Mutating a nanobody against muconolactone Delta-isomerase

The target, archaeal muconolactone Delta-isomerase: MKFLILWSFKKIALTPDLVRAVLDMRAYAKRLKDDGKLEVHYHIVGRHGGAWILNVESNEELENLIAGMPVYNYAEYEIYPLTEMR

The starting nanobody, numbered sequentially along its chain: DVQLVESGGGLVQAGGSLGLSCAASGTNSDLPSLGWYRQAPGKQREMVATSISIGLNIYADSAKGRFTISRDNAKNTVYLQMNSLKPEDTAVYYCNYLEPIRRGVHYDYWGQGTQVTVSS

Predicted starting complex, target first:
Amino acid sequence: MKFLILWSFKKIALTPDLVRAVLDMRAYAKRLKDDGKLEVHYHIVGRHGGAWILNVESNEELENLIAGMPVYNYAEYEIYPLTEMR
Amino acid sequence: DVQLVESGGGLVQAGGSLGLSCAASGTNSDLPSLGWYRQAPGKQREMVATSISIGLNIYADSAKGRFTISRDNAKNTVYLQMNSLKPEDTAVYYCNYLEPIRRGVHYDYWGQGTQVTVSS
Repeated sequence: MKFLILWSFKKIALTPDLVRAVLDMRAYAKRLKDDGKLEVHYHIVGRHGGAWILNVESNEELENLIAGMPVYNYAEYEIYPLTEMR
Repeated sequence: DVQLVESGGGLVQAGGSLGLSCAASGTNSDLPSLGWYRQAPGKQREMVATSISIGLNIYADSAKGRFTISRDNAKNTVYLQMNSLKPEDTAVYYCNYLEPIRRGVHYDYWGQGTQVTVSS
């Protein structure tokens, strides 16, 4: 099952914890990519955020991968289910 | 070994402008955070601005609209343009280099600081 995730930062205060969370996103993305769970990821031009395509077995797995993002508490998420074009 | 060299501090009148730079050398990460902290006498050190990867610059509320962080990756240098300076901006400004996590730890490095003094 494939999902497009658009995420962006909420209006938040600059703290060292936020900076660490942002830095940790790169390692998180690499782990998910190595596990075949993250197909592609891009920075969204003109926004503080990204576009991820996740490949998961269930909605529970999808929720766990999103909640596991280091920036989870600092960001908002839009989730779009995907299927092949005919 | 990571070394940070700040420059551009000095004395300026309120309402004036000042540009800081920080050159990093000996780096071992492609995508560190490079940022600025400041510490006024008798106060705790506080974050001012940070640049994390291409296009992600984050500012403290006290800096928004007045300060601009920028980064030259070819020179491994970060800049802080400070406009509309106030006496409250008087502090020692420190450059900070923060690595992505490795071996369970975020290693960070600090410059020696550069004094910014804003007279009324």

All structures and binding effects here are computed estimates that only experiments could confirm.

Q: Round 1 makes Ser33→Arg + Leu56→Tyr + Leu98→Thr in the binder. Ser33 (CDR1) meets target Leu23, Leu56 (CDR2) meets target Phe9 and His48, and Leu98 (CDR3) covers target Val19 and Leu23. Is predicted binding better, or not?

A: Not. It's far worse, and no reliable pose emerges. Adding charge and polarity against a largely greasy surface may be the cause.

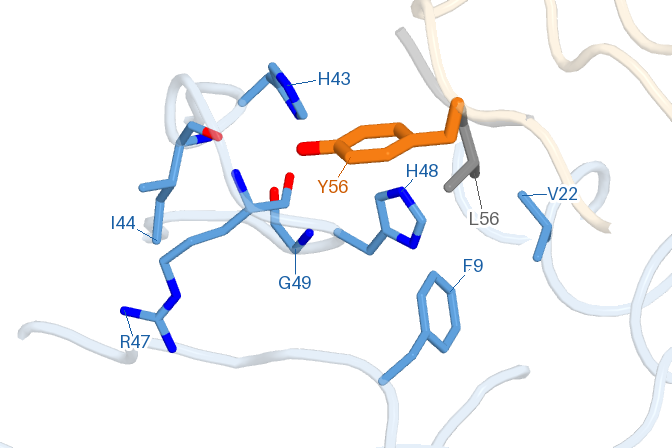
Leu56→Tyr overlaid on the earlier pose near target Phe9, Val22 and His48, with the old side chain gray, the new one orange and target residues blue. These views use one predicted model apiece and draw its polar contacts as dashes; the text counts only contacts that most of the models share.

Q: Round 2 makes Pro32→Trp + Leu98→Tyr. Pro32 in CDR1 grazes target Leu23, while Leu98 rests on target Val19 and Leu23. Is predicted binding impaired?

A: Yes, severely, and the binder cannot be placed with confidence. The bulky rings may crowd the target helix.

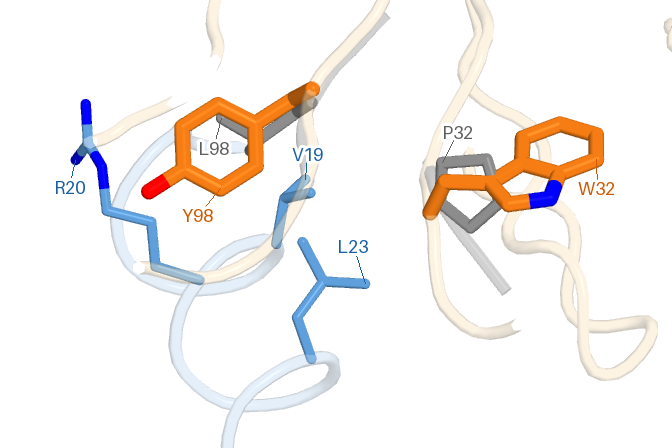
Pro32→Trp + Leu98→Tyr overlaid on the earlier pose by target Val19, Arg20 and Leu23.

Q: Round 3 makes Asp30→Gly + Ile52→Pro + Glu99→Thr. Asp30 has no consistent contact, Ile52 (CDR2) covers target Val19, Val22 and Leu23, and Glu99 brushes that leucine. Does this sacrifice predicted binding strength?

A: Yes, a great deal, leaving no dependable pose. Proline may distort CDR2 at a hydrophobic contact, though its effect is not isolated.

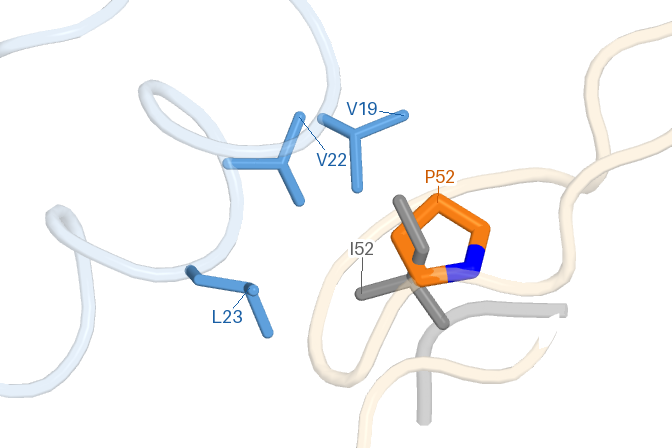
Ile52→Pro overlaid on the earlier pose by target Val19, Val22 and Leu23.

Q: Round 4 makes Leu31→Arg + Thr50→Pro + Ile58→Val. Leu31 leans on target Arg26. In CDR2, Thr50 skims target Leu14 and Val19, and Ile58 meets target Leu14 and Leu18. Is modelled binding better, or not?

A: Not. It's much worse, with the pose uncertain. Arg31 could repel target Arg26, and proline could disrupt the binder's strand.

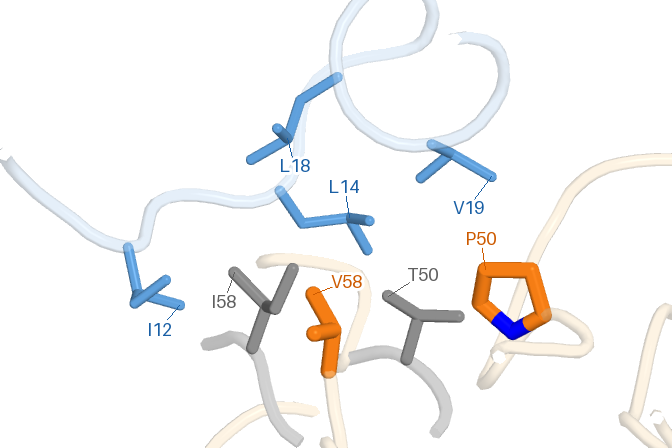
Thr50→Pro + Ile58→Val near target Leu14, Leu18 and Val19.

Q: Round 5 makes Ser33→Ala + Ile58→Leu + Pro100→His. Ser33 contacts target Leu23, Ile58 contacts target Leu14 and Leu18, and Pro100 (CDR3) only grazes target Leu23. Is predicted binding impaired?

A: Not at all; it's enhanced, and this becomes the working design. Ala33 keeps target Leu23, and Leu58 meets target Leu14 and His48. His100 lies against target Leu23 and hydrogen-bonds to Asp24. Binder Arg103 also gains target Asp24, Pro70 and a hydrogen bond to the Gly68 backbone. Better polar pairing in CDR3 plausibly helps, but the mutations share the credit.

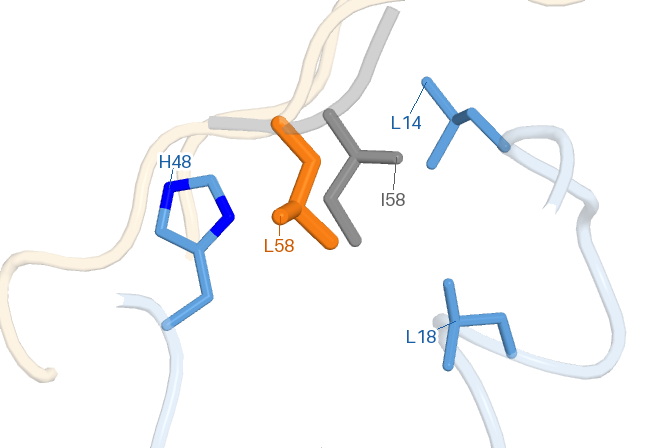
Ile58→Leu near target Leu14, Leu18 and His48.

Q: Round 6 makes Leu56→Phe + Arg103→Ile. Leu56 now rests on target His48, and Arg103 reaches target Asp24, Gly68 and Pro70. Does this sacrifice computed binding strength?

A: No, strength improves, and both mutations join the working design. Phe56 spans target Phe9, Val22 and His48, while Ile103 settles on target Asp24, Ala27 and Tyr28. Broader hydrophobic contact seems to outweigh the lost hydrogen bond.

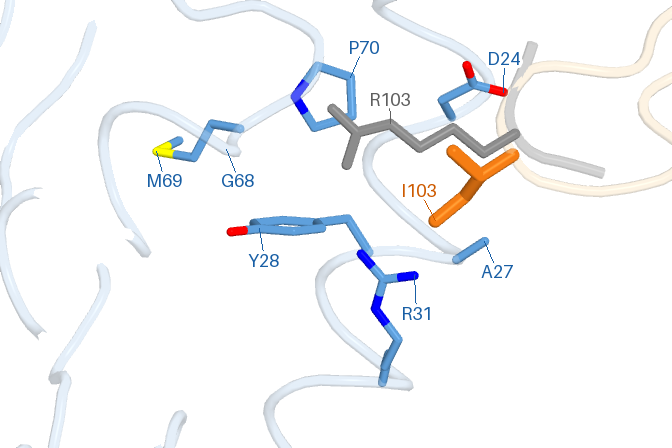
Arg103→Ile near target Asp24, Ala27, Tyr28 and Pro70.

Q: Round 7 makes Leu31→Phe + Ala33→Ser. Leu31 now just brushes target Arg26, and Ala33 sits against target Leu23. Is predicted binding better, or not?

A: Not better; it's about unchanged, so the working design stays. Phe31 finds no lasting contact and Ser33 keeps target Leu23, suggesting that either small residue fits at 33.

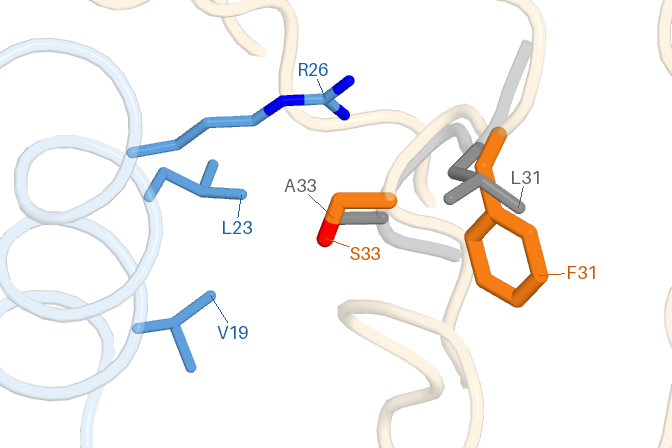
Leu31→Phe + Ala33→Ser near target Val19, Leu23 and Arg26.

Q: Round 8 makes Tyr59→Trp + Gly104→Arg. Tyr59 (CDR2) skims target Leu14, and the backbone of Gly104 (CDR3) hydrogen-bonds to target Asp24. Is modelled binding impaired?

A: Yes, impaired. Both contacts survive, so they do not explain the loss. The loop may prefer glycine's flexibility.

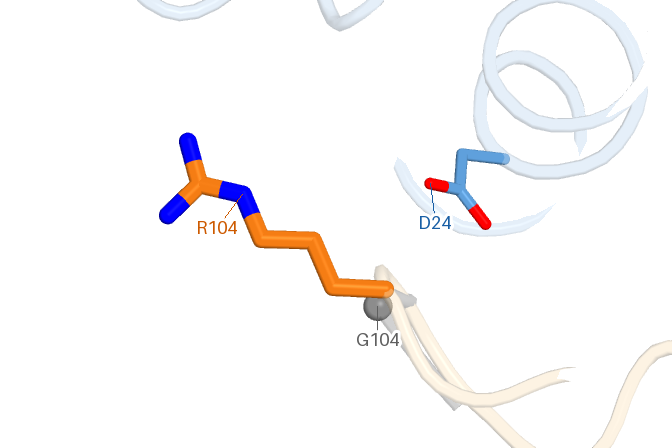
Gly104→Arg beside target Asp24.

Q: Round 9 makes Phe56→Tyr + Ile103→Ala + His106→Ile. Phe56 meets target Phe9, Val22 and His48, and Ile103 meets target Asp24, Ala27 and Tyr28. His106 (CDR3) lies along target Arg20, hydrogen-bonding to its backbone and to Asp24. Does this sacrifice predicted strength?

A: Yes, heavily, and no trustworthy pose remains. Isoleucine cannot supply histidine's hydrogen bonds, alanine offers less surface, and tyrosine adds a hydroxyl among nonpolar groups. Any of these could contribute.

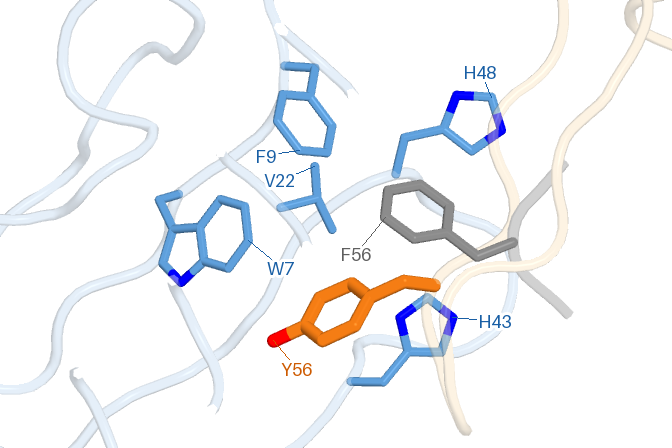
Phe56→Tyr near target Phe9, Val22 and His48.

Q: Round 10 makes Leu31→Ile + Arg102→Trp. Leu31 has slight contact with target Arg26, as does Arg102 (CDR3) with target Asp24. Is computed binding better, or not?

A: Not. It's far worse, and the binder docks differently, with Ile31 on target Leu14 and Trp102 on target Leu14 and His48. The exposed tryptophan may favor another hydrophobic patch at the original interface's expense.

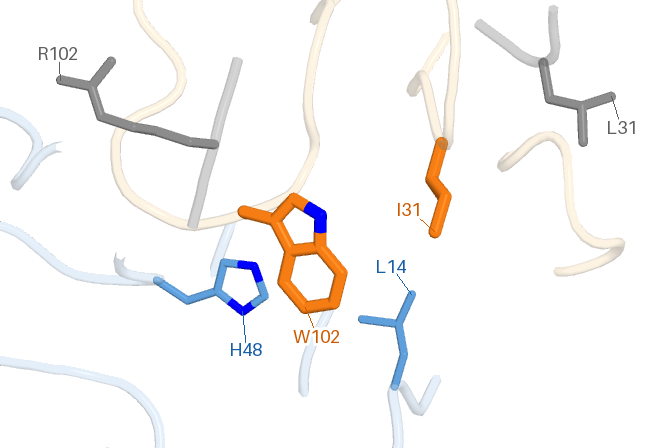
Leu31→Ile + Arg102→Trp near target Leu14 and His48, with the old binder overlaid on the new pose.

Q: Round 11 makes Thr50→Ser + Leu98→Gly + Gly104→Ser. Thr50 now presses on target Val19, Leu98 covers target Val19 and Leu23, and Gly104's backbone bonds to target Asp24. Is predicted binding impaired?

A: Yes, greatly. Ser104 keeps the bond, but Ser50 only grazes target Val19 and Gly98 only grazes target Leu23. Binder His106 loses its bond to the target Arg20 backbone. The smaller residues probably leave the hydrophobic center underfilled.

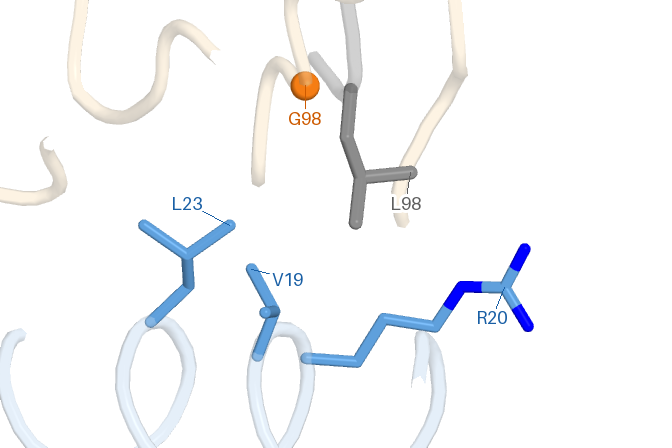
Leu98→Gly near target Val19, Arg20 and Leu23.

Q: Round 12 makes Phe56→Val + Leu98→Phe. Phe56 spans target Phe9, Val22 and His48, and Leu98 spans target Val19 and Leu23. Does this sacrifice modelled strength?

A: Yes, by a wide margin. Val56 loses steady contact, while Phe98 keeps its neighbors and adds target Arg20. Binder Leu31 gains target Arg26, but His106 loses its bond to the target Arg20 backbone. Valine seems too short, and the ring at 98 may nudge CDR3.

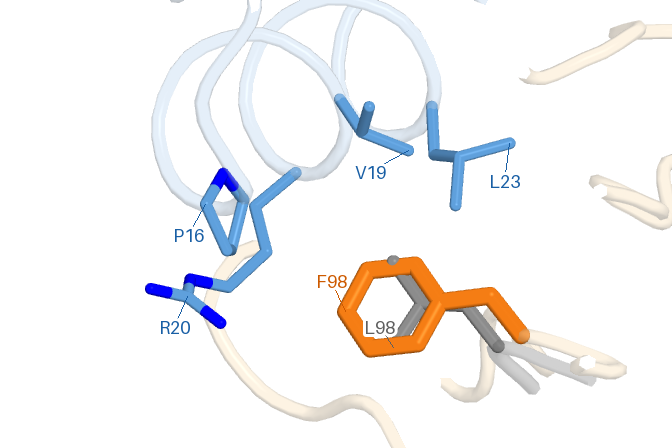
Leu98→Phe near target Pro16, Val19, Arg20 and Leu23.

Q: Round 13 makes Leu98→Ala + His100→Leu + Ile103→Arg. Leu98 covers target Val19 and Leu23, His100 touches target Leu23 and bonds to Asp24, and Ile103 meets target Asp24, Ala27 and Tyr28. Is predicted binding better, or not?

A: Not. It's worse. Ala98 scarcely reaches target Leu23, and Leu100 keeps its packing without the hydrogen bond. Arg103 regains the target Gly68 backbone but approaches the like charge of target Arg31. These costs apparently outweigh binder Phe56's new contact with target His43.

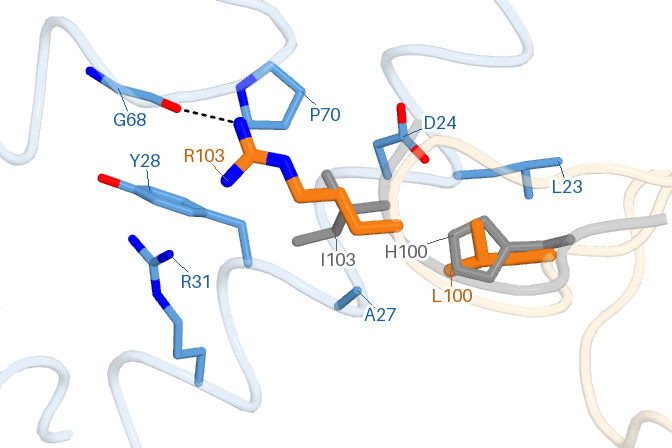
His100→Leu + Ile103→Arg near target Leu23, Asp24, Arg31 and Gly68.

Q: Round 14 makes Leu31→Glu + Leu98→Arg. Leu31 brushes target Arg26, and Leu98 rests on target Val19 and Leu23. Is computed binding impaired?

A: Yes, impaired. Glu31 still only brushes target Arg26. Arg98 keeps target Leu23 and bonds to the Pro16 backbone, but sits against target Arg20. That arginine loses its salt bridge to binder Asp108 and its backbone bond to binder His106, and binder Thr50 slips off target Val19. Charge repulsion is a likely cause.

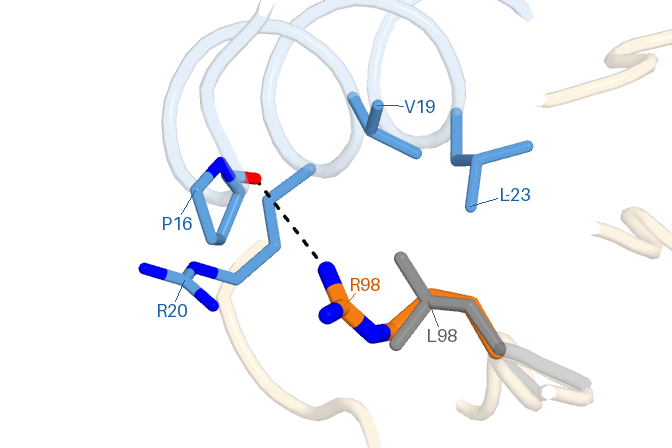
Leu98→Arg near target Pro16, Val19, Arg20 and Leu23.

Q: Round 15 makes His100→Met + His106→Tyr. Both histidines hydrogen-bond to target Asp24; His100 also touches target Leu23, and His106 bonds to the target Arg20 backbone. Does this sacrifice predicted strength?

A: Yes, strength drops. Met100 meets target Leu23 and Ala27 without a hydrogen bond, and Tyr106 bonds to target Asp24 but merely rests against Arg20. Binder Gly104 loses its bond to target Asp24, and Ile103 leaves target Tyr28. The histidines may hold this loop in place.

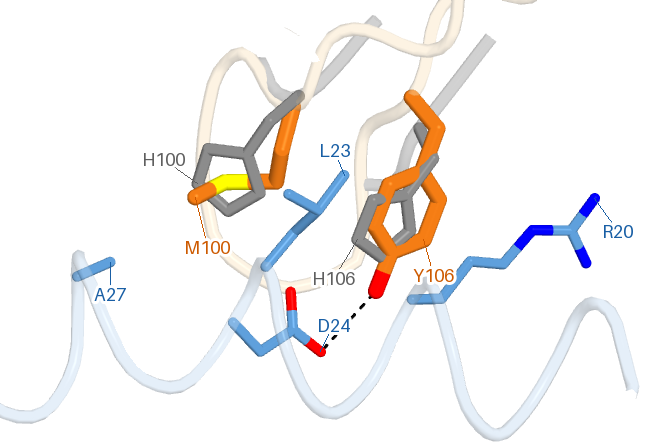
His100→Met + His106→Tyr near target Arg20, Leu23, Asp24 and Ala27.

Q: Round 16 makes Phe56→Ile + Asp108→Tyr. Phe56 contacts target Phe9, Val22 and His48, and Asp108 (CDR3) forms a salt bridge with target Arg20. Is modelled binding better, or not?

A: Not. It's worse. Ile56 only skims target Val22 and His48, Tyr108 offers target Arg20 a neutral hydrogen bond, and binder His106 loses its bond to that arginine's backbone. Reduced reach and the missing charge pair probably both count.

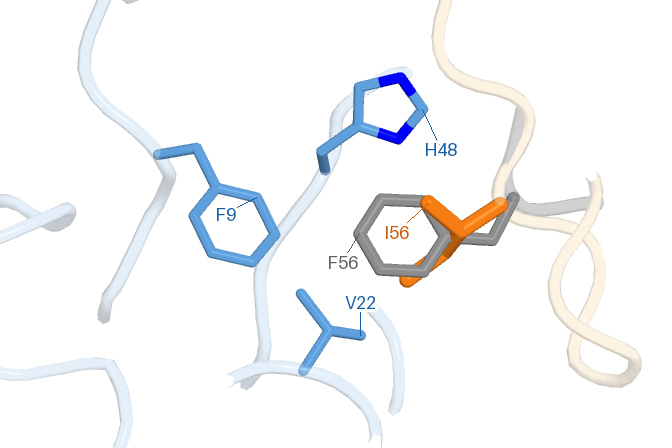
Phe56→Ile near target Phe9, Val22 and His48.

Q: Round 17 makes Pro32→Asp + Ile52→Leu. Pro32 now has no stable contact, and Ile52 lies on target Val22 and Leu23. Is predicted binding impaired?

A: Not at all; it's enhanced, and both mutations are kept. Leu52 holds the same neighbors, and Asp32 grazes target Leu23. Binder Leu31 gains target Leu23 and Arg26, and binder Ile54 gains that arginine too. Meanwhile Ala33 leaves target Leu23, Phe56 leaves target His48, and His106 loses its bond to the target Arg20 backbone. CDR1 and CDR2 may settle better on the helix, though neither mutation is tested alone.

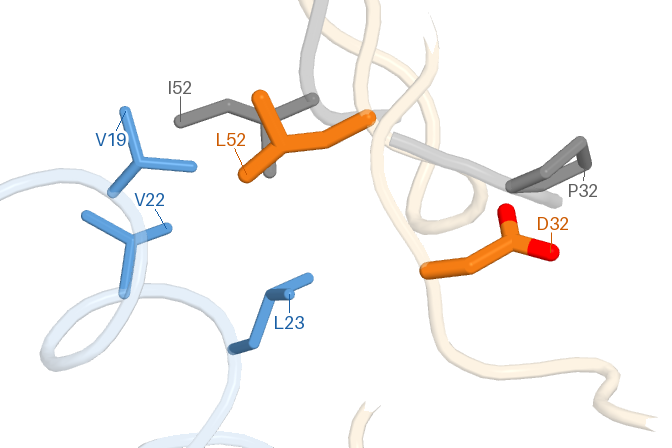
Pro32→Asp + Ile52→Leu near target Val19, Val22 and Leu23.

This is the best design overall, carrying Pro32→Asp + Ser33→Ala + Ile52→Leu + Leu56→Phe + Ile58→Leu + Pro100→His + Arg103→Ile. It is predicted to bind far better than the start, with moderate confidence in its interface.

Final sequence: DVQLVESGGGLVQAGGSLGLSCAASGTNSDLDALGWYRQAPGKQREMVATSLSIGFNLYADSAKGRFTISRDNAKNTVYLQMNSLKPEDTAVYYCNYLEHIRIGVHYDYWGQGTQVTVSS

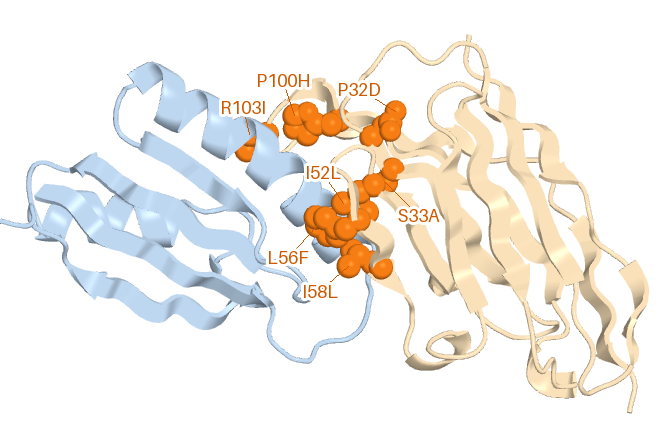
The final complex, with the target pale blue, the binder pale orange and side chains that differ from the start as orange spheres.

The predictions favor hydrophobic cover for the target's helical Val19, Val22 and Leu23, supplied by binder Leu31, Thr50, Leu52 and Leu98. Framework Tyr37 and Met47, with Leu58, extend it across target Leu14 to Pro16, and binder Ile103 covers target Ala27 and Tyr28. Phenylalanine is favored at binder position 56, although it is not among the final model's main contacts.

The helix's charged residues favor polar partners: hydrogen bonds to target Asp24 from binder His100, His106 and the Gly104 backbone, and a salt bridge to target Arg20 from binder Asp108.

Since mutations always come in groups, the cautions are inferences. The predictions argue against shrinking, enlarging or charging binder Leu98, removing the Asp24 hydrogen bonds, putting proline at binder positions 50 or 52, and placing positive charge near target Arg20, Arg26 or Arg31.